Engineer: The target is the sulfur carrier protein ThiS from Succinimonas: MKIQLNGKSVETGAGTLKALLETLPDLPEHYAVALNDEIIPKERLNAAELHEGDAVEVFSFMAGGAF

The starting nanobody, numbered sequentially along its chain, is: QVQLVESGGGLVQAGGSLRLSCAASGRTFSIKAMGWFRQAPGKEREIVGAIHVRFGFTYYADSVRGRVTISRDYAQNTVYLQMNSLKPEDTAVYYCAALLVVDVYGFDKPGRYDYWGQGTQVTVSS

Predicted complex (target, then binder):
Amino acid sequence: MKIQLNGKSVETGAGTLKALLETLPDLPEHYAVALNDEIIPKERLNAAELHEGDAVEVFSFMAGGAF
Amino acid sequence: QVQLVESGGGLVQAGGSLRLSCAASGRTFSIKAMGWFRQAPGKEREIVGAIHVRFGFTYYADSVRGRVTISRDYAQNTVYLQMNSLKPEDTAVYYCAALLVVDVYGFDKPGRYDYWGQGTQVTVSS
């Protein structure tokens, strides 16, 4: 299915936000996720289903530094 | 296209306060985050703080934490930087910048920002 991930169209076989996030490299320890402009808490990621055309935003304002 | 204009800079005594404004125009609905940066003479541009426009999450650099606050106008076209307890080392040109896409990587990196204002000078005297 096609979704929007951080403003980019991506093809994914993931059925849930949790499955989608598991495909992303280098996720920091602390991040936030929004699905269709609604913040999804960590404990609901495995129940949050993805559908064609969904908009996902994965972001962090906890600066991780390169040294 | 987005245009950013900073204002509110000037000369202030150490220990004083100053509020900077960043007015955005154009396709402002496409902005996901706003950052405040500063550049002192001979130094690299560094982040001061940032705000996620929709959800209100904020970040502040350690050098200014506890002394600055980022807020936004409810019309969402203007972002403010309130600076308190100013020190001479806060002297710099202050820039606002806009991100069209947020992610988990470099919101604190100037090179990630899509639009920039021209800057406003802040000078803190002893």

All structures and binding effects here are computed estimates, not measurements.

What does F to A at position 57, in the binder's CDR2, do?

Analyst: It is predicted to weaken binding. The phenylalanine rests against target I39 and F59, whereas the alanine candidate has no reliable modelled pose. A methyl group is probably too short to cover that hydrophobic surface.

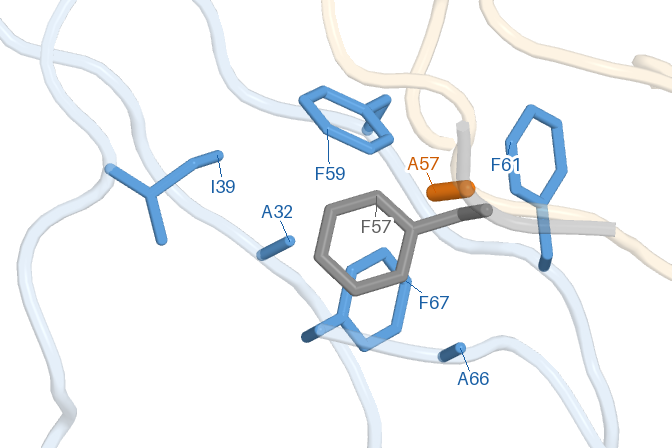
F to A at position 57 near target I39, F59 and F61, with the old side chain gray, the new one orange and target residues blue. These views use one predicted model apiece and draw its polar contacts as dashes; the description keeps to bonds found in a majority of the models.

Engineer: What about Y to F at position 59, also in CDR2?

Analyst: Predicted binding is essentially unchanged, so the starting design stays. The tyrosine touches target F61 and A63, and phenylalanine keeps only F61. Some contacts elsewhere also drop out, but the hydroxyl appears dispensable.

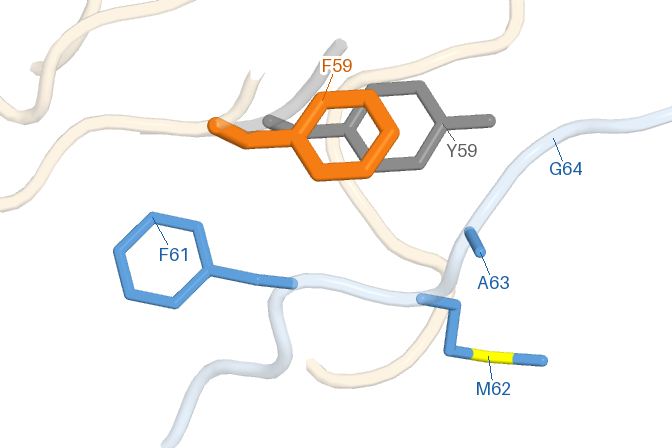
Y to F at position 59, beside target F61 and A63.

Engineer: And F to Y at position 55 in the same loop?

Analyst: That candidate is a poorer predicted binder. Both rings sit against target A34, D37, I39 and F59, so the contacts don't explain the difference. One possibility is that a hydroxyl is costly to bury in this largely hydrophobic patch.

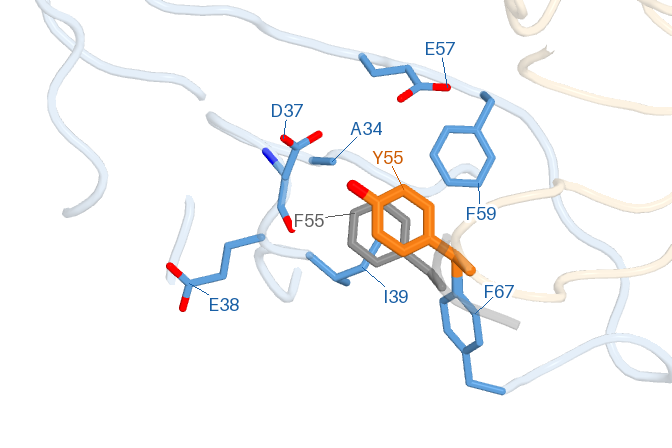
F to Y at position 55, among target A34, D37, I39 and F59.

Engineer: In CDR3, how does F to L at position 107 fare?

Analyst: It leaves predicted binding about where it was and is not kept. Phenylalanine lies along target S60, F61 and M62. Leucine touches only F61 but adds a hydrogen bond between their backbones, which may offset the smaller footprint.

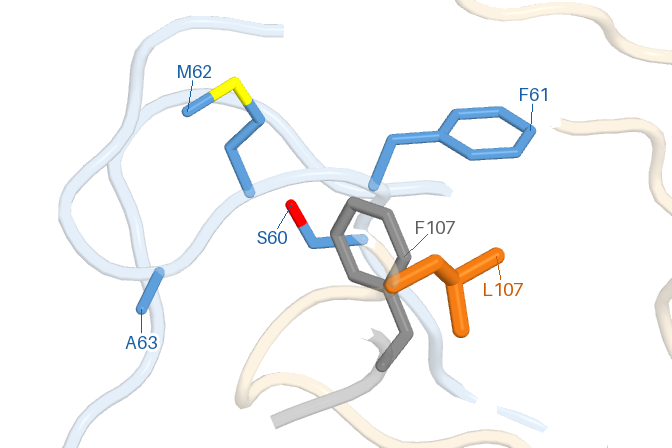
F to L at position 107, alongside target S60, F61 and M62.

Engineer: What happens with V to W at position 104 in CDR3?

Analyst: This is predicted to stabilize the complex, and it becomes the best design so far. Valine contacts target L27, P28, V58, F59 and S60. Tryptophan gives up the last two, reaches target L24 and hydrogen bonds to the backbone of target P25. Binder Y105 also gains a hydrogen bond to target D26. The indole plausibly suits this site because it brings a hydrogen bond donor to a hydrophobic surface edged by exposed backbone.

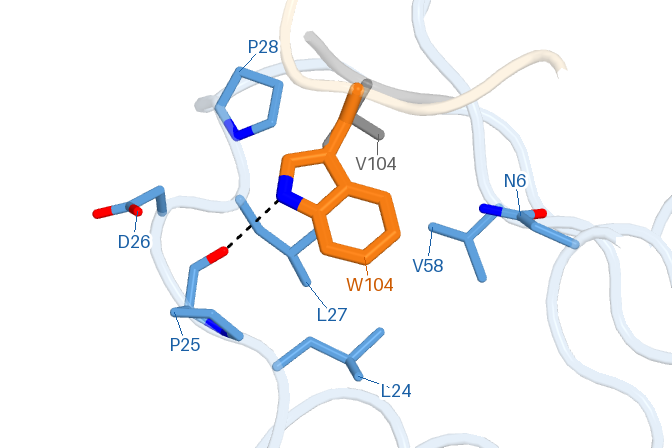
V to W at position 104, with target L24, P25, L27, P28 and V58.

Engineer: With W104 in the binder, what about Y to W at position 59?

Analyst: No real change in binding is predicted, and tyrosine stays. In this background it touches target F61 and M62, while tryptophan touches F61 and A63. Each aromatic residue tried here reaches target F61, which may be all the position needs.

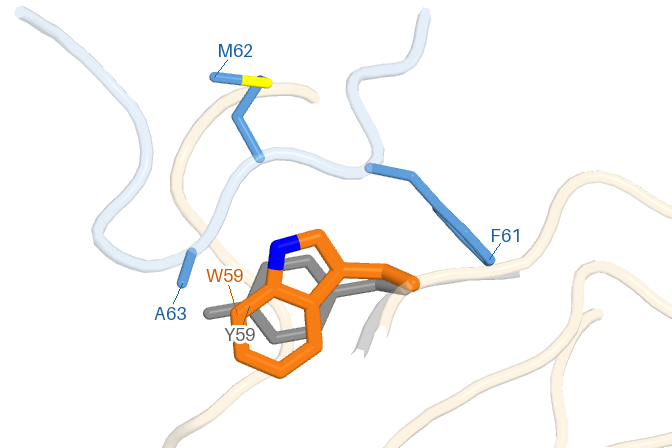
Y to W at position 59, near target F61, M62 and A63.

Engineer: How about H to V at position 52 in CDR2?

Analyst: The substitution is predicted to impair binding severely. Histidine hydrogen bonds to target E57 while nestling against target F59 and F61. With valine, the binder cannot be placed with confidence. A short, branched hydrocarbon offers neither a polar partner for the glutamate nor a flat face for the rings, which likely accounts for the loss.

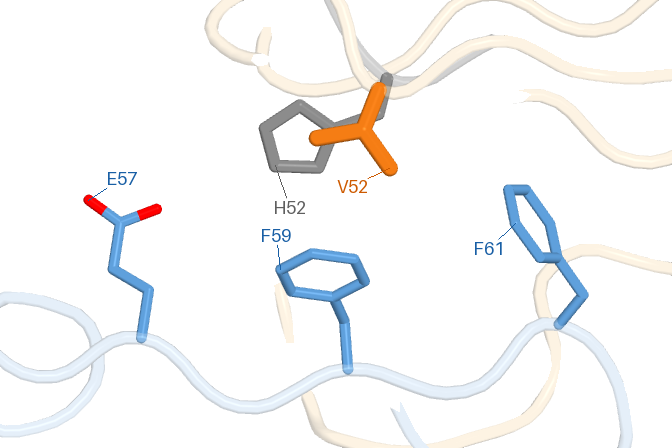
H to V at position 52, facing target E57, F59 and F61.

Engineer: And H to Y at position 52?

Analyst: The two are comparable predicted binders, so histidine remains. Tyrosine preserves the hydrogen bond to target E57 and the contact with target F59, though not with F61. Binder K32 also forms a salt bridge with that glutamate. This suggests that the position needs a ring able to donate a hydrogen bond.

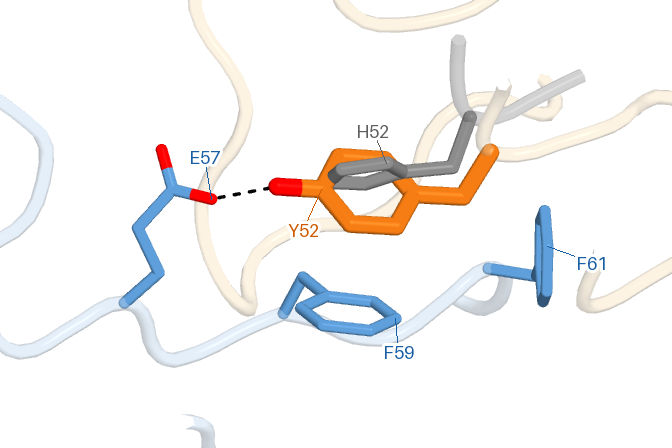
H to Y at position 52, with target E57, F59 and F61.

Engineer: What does F to R at position 107 do?

Analyst: Its predicted effect on binding is negligible, and it is not carried forward. Like phenylalanine, arginine lies against target S60 and F61, and it adds hydrogen bonds to the serine's side chain and backbone. Meanwhile, binder D103 loses its backbone bond to that serine, among other shifts. The position seems to accept quite different side chains that still reach target F61.

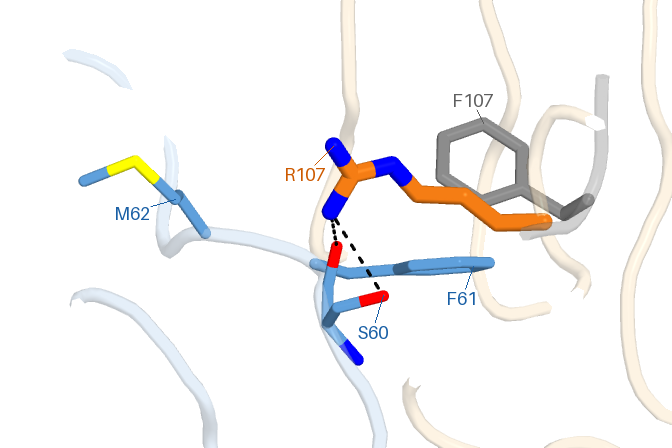
F to R at position 107, next to target S60, F61 and M62.

Engineer: What about W to F at position 104?

Analyst: That is predicted to destabilize the complex. Phenylalanine retains the contacts with target L24, L27, P28 and V58 and adds F59, but it cannot hydrogen bond to the backbone of target P25. Binder Y105 also lets go of target D26. Hydrophobic coverage alone apparently does not replace the indole's donor.

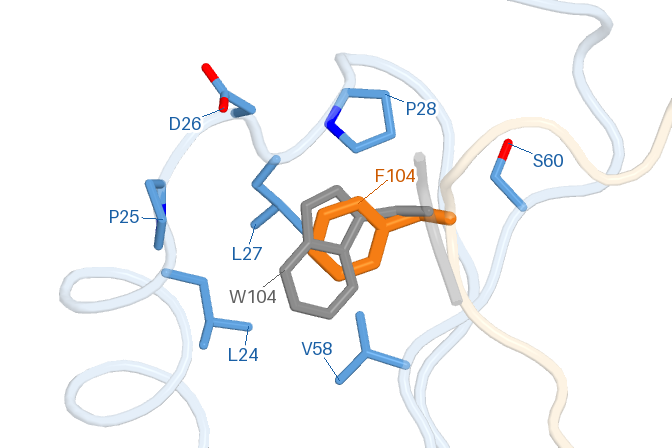
W to F at position 104, among target L24, P25, L27, P28 and V58.

Engineer: And W to Q at position 104?

Analyst: Predicted binding holds roughly steady, so tryptophan keeps its place. Glutamine loses target L24, L27 and V58, yet still touches P28 and hydrogen bonds to the P25 backbone. Tryptophan and glutamine make that bond, while valine and phenylalanine cannot, so it probably matters more than bulk. New contacts from binder V102 and F107 may also compensate.

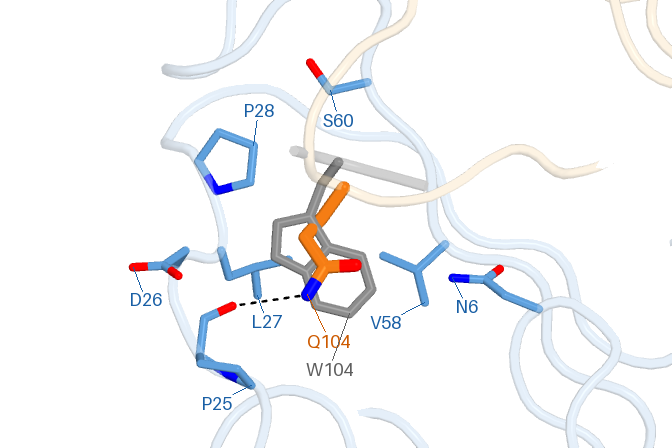
W to Q at position 104, near target P25, L27 and P28.

Engineer: How does D to L at position 103 in CDR3 fare?

Analyst: It makes a poorer predicted binder. The aspartate's backbone hydrogen bonds to that of target S60. With leucine, this gives way to a contact with target N6, and binder Y105 loses its bonds to target P25 and D26. Since leucine has the same backbone groups, the effect is probably indirect, through the loop's shape.

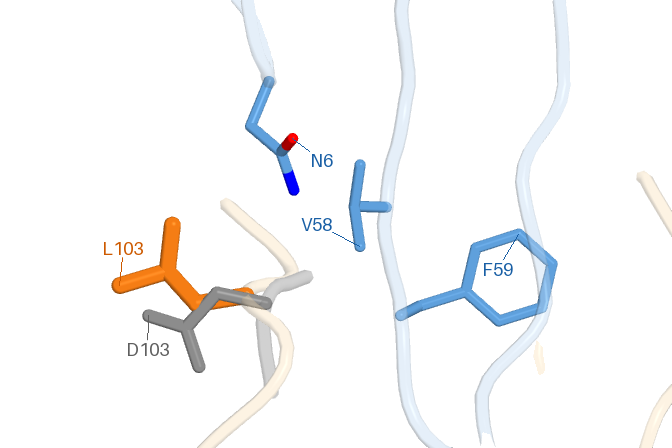
D to L at position 103, near target N6, V58 and F59.

Engineer: What happens with its neighbour, V to Q at position 102?

Analyst: Binding is predicted to weaken sharply. Valine tucks against target F59 and F61, and the glutamine candidate yields no trustworthy pose. A longer, polar side chain is presumably a poor fit against those rings, where its amide could lose water without finding a partner.

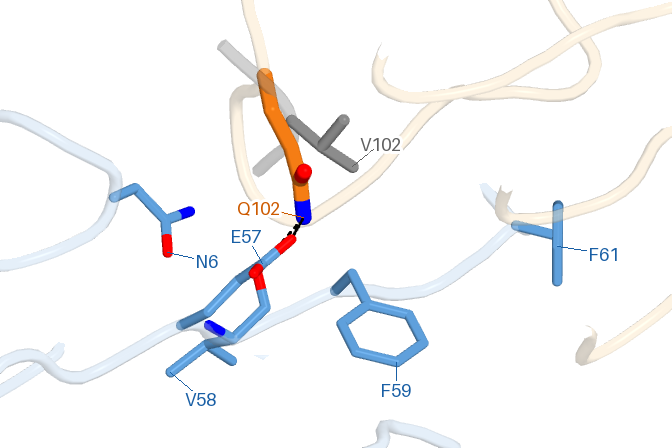
V to Q at position 102, beside target E57, F59 and F61.

Engineer: Back in CDR2, what about F to G at position 57?

Analyst: This is predicted to impair binding. In the best design so far, the phenylalanine meets target I39, F59, F61 and F67, whereas glycine only grazes F61 and M62. Binder Y105 also loses its hold on target P25 and D26. As with alanine, the likely problem is too little side chain to reach across the surface.

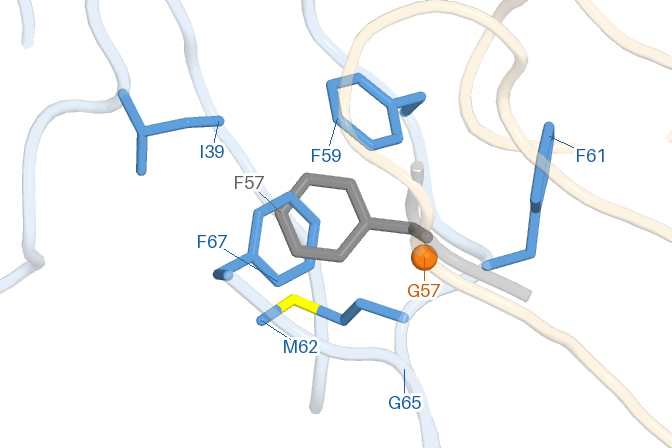
F to G at position 57, with target I39, F59, F61 and F67.

Engineer: And A to V at position 33 in CDR1?

Analyst: It is predicted to strengthen binding and becomes the best design so far. Alanine hardly reaches target F61, while valine makes proper contact, perhaps filling a small gap. The surroundings shift too: binder K32 gains a salt bridge with target E57, while binder D103 and Y105 lose their bonds to the target backbone. The gain may therefore extend beyond the valine's own contact.

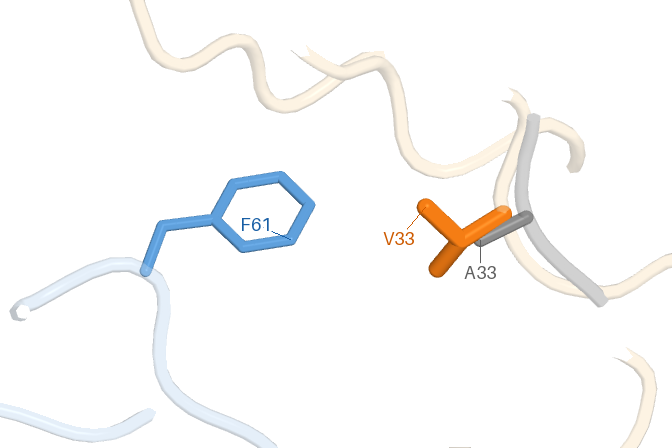
A to V at position 33, next to target F61.

Engineer: With V33 added to the binder, what does T to D at position 58 in CDR2 do?

Analyst: The complex is predicted to be about as stable as before, so threonine stays. Either residue merely brushes target F61, which suggests that the added charge has little to act on.

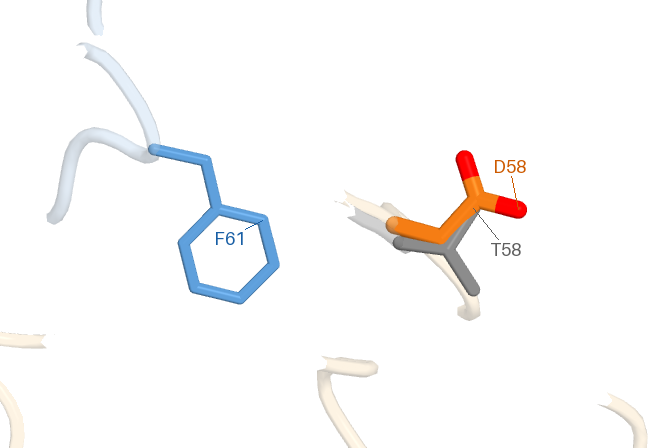
T to D at position 58, near target F61.

Engineer: How about F to R at position 57?

Analyst: This candidate is a better predicted binder and becomes the best design so far. Phenylalanine here contacts target A32, I39, F59 and F61, and arginine keeps just the two aromatic residues. Unlike alanine or glycine, it is long enough to lie against both, possibly with cation–π attraction. Binder D103 regains its backbone bond to target S60, and binder Y105 hydrogen bonds to target P25 and D26, although binder V33 and H52 lose touch with target F61. The benefit may thus come partly from how the whole binder settles.

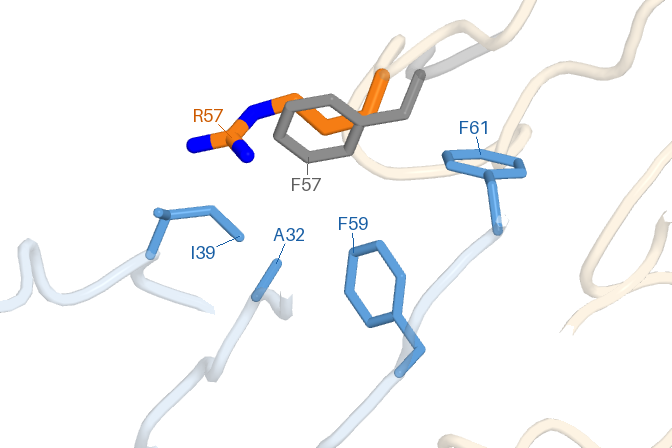
F to R at position 57, with target A32, I39, F59 and F61.

Engineer: Which design is best overall?

Analyst: The one combining V to W at position 104, A to V at position 33 and F to R at position 57. It is a far better predicted binder than the starting design, with a confidently modelled interface.

Its sequence is: QVQLVESGGGLVQAGGSLRLSCAASGRTFSIKVMGWFRQAPGKEREIVGAIHVRFGRTYYADSVRGRVTISRDYAQNTVYLQMNSLKPEDTAVYYCAALLVVDWYGFDKPGRYDYWGQGTQVTVSS

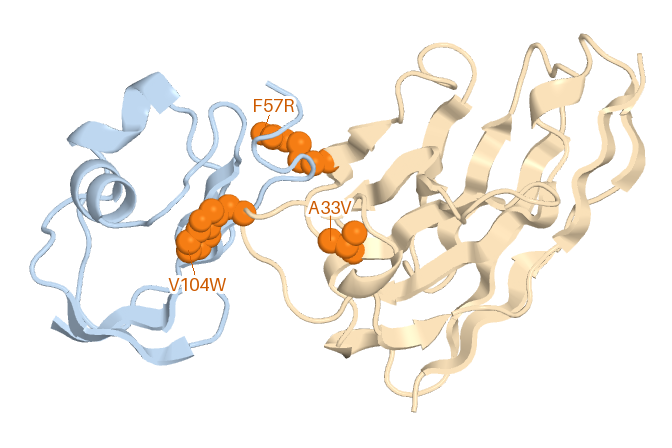
The whole final complex, with the target pale blue, the binder pale orange and side chains that differ from the start as orange spheres.

Engineer: What does this target want from a binder?

Analyst: The predictions favor covering target F59 and F61 while hydrogen bonding to the polar groups around them. In the binder's CDR2, that means a ring at position 52 that can bond to target E57, phenylalanine at 55, and a long side chain at 57, preferably arginine. Binder R54 forms a salt bridge with target D37, though no substitution tests its importance. In CDR1, valine is favored over alanine at 33.

In CDR3, the predictions favor a compact hydrophobic residue at 102, aspartate at 103, and a donor at 104 that reaches the target P25 backbone, such as tryptophan or glutamine. Binder Y105 adds bonds to target P25 and D26. Binder positions 58, 59 and 107 tolerate the substitutions tried.

For predicted binding, the main things to avoid in the binder are valine at 52 and glutamine at 102, followed by tiny residues at 57, tyrosine at 55, leucine at 103 and a side chain with no hydrogen bond donor at 104.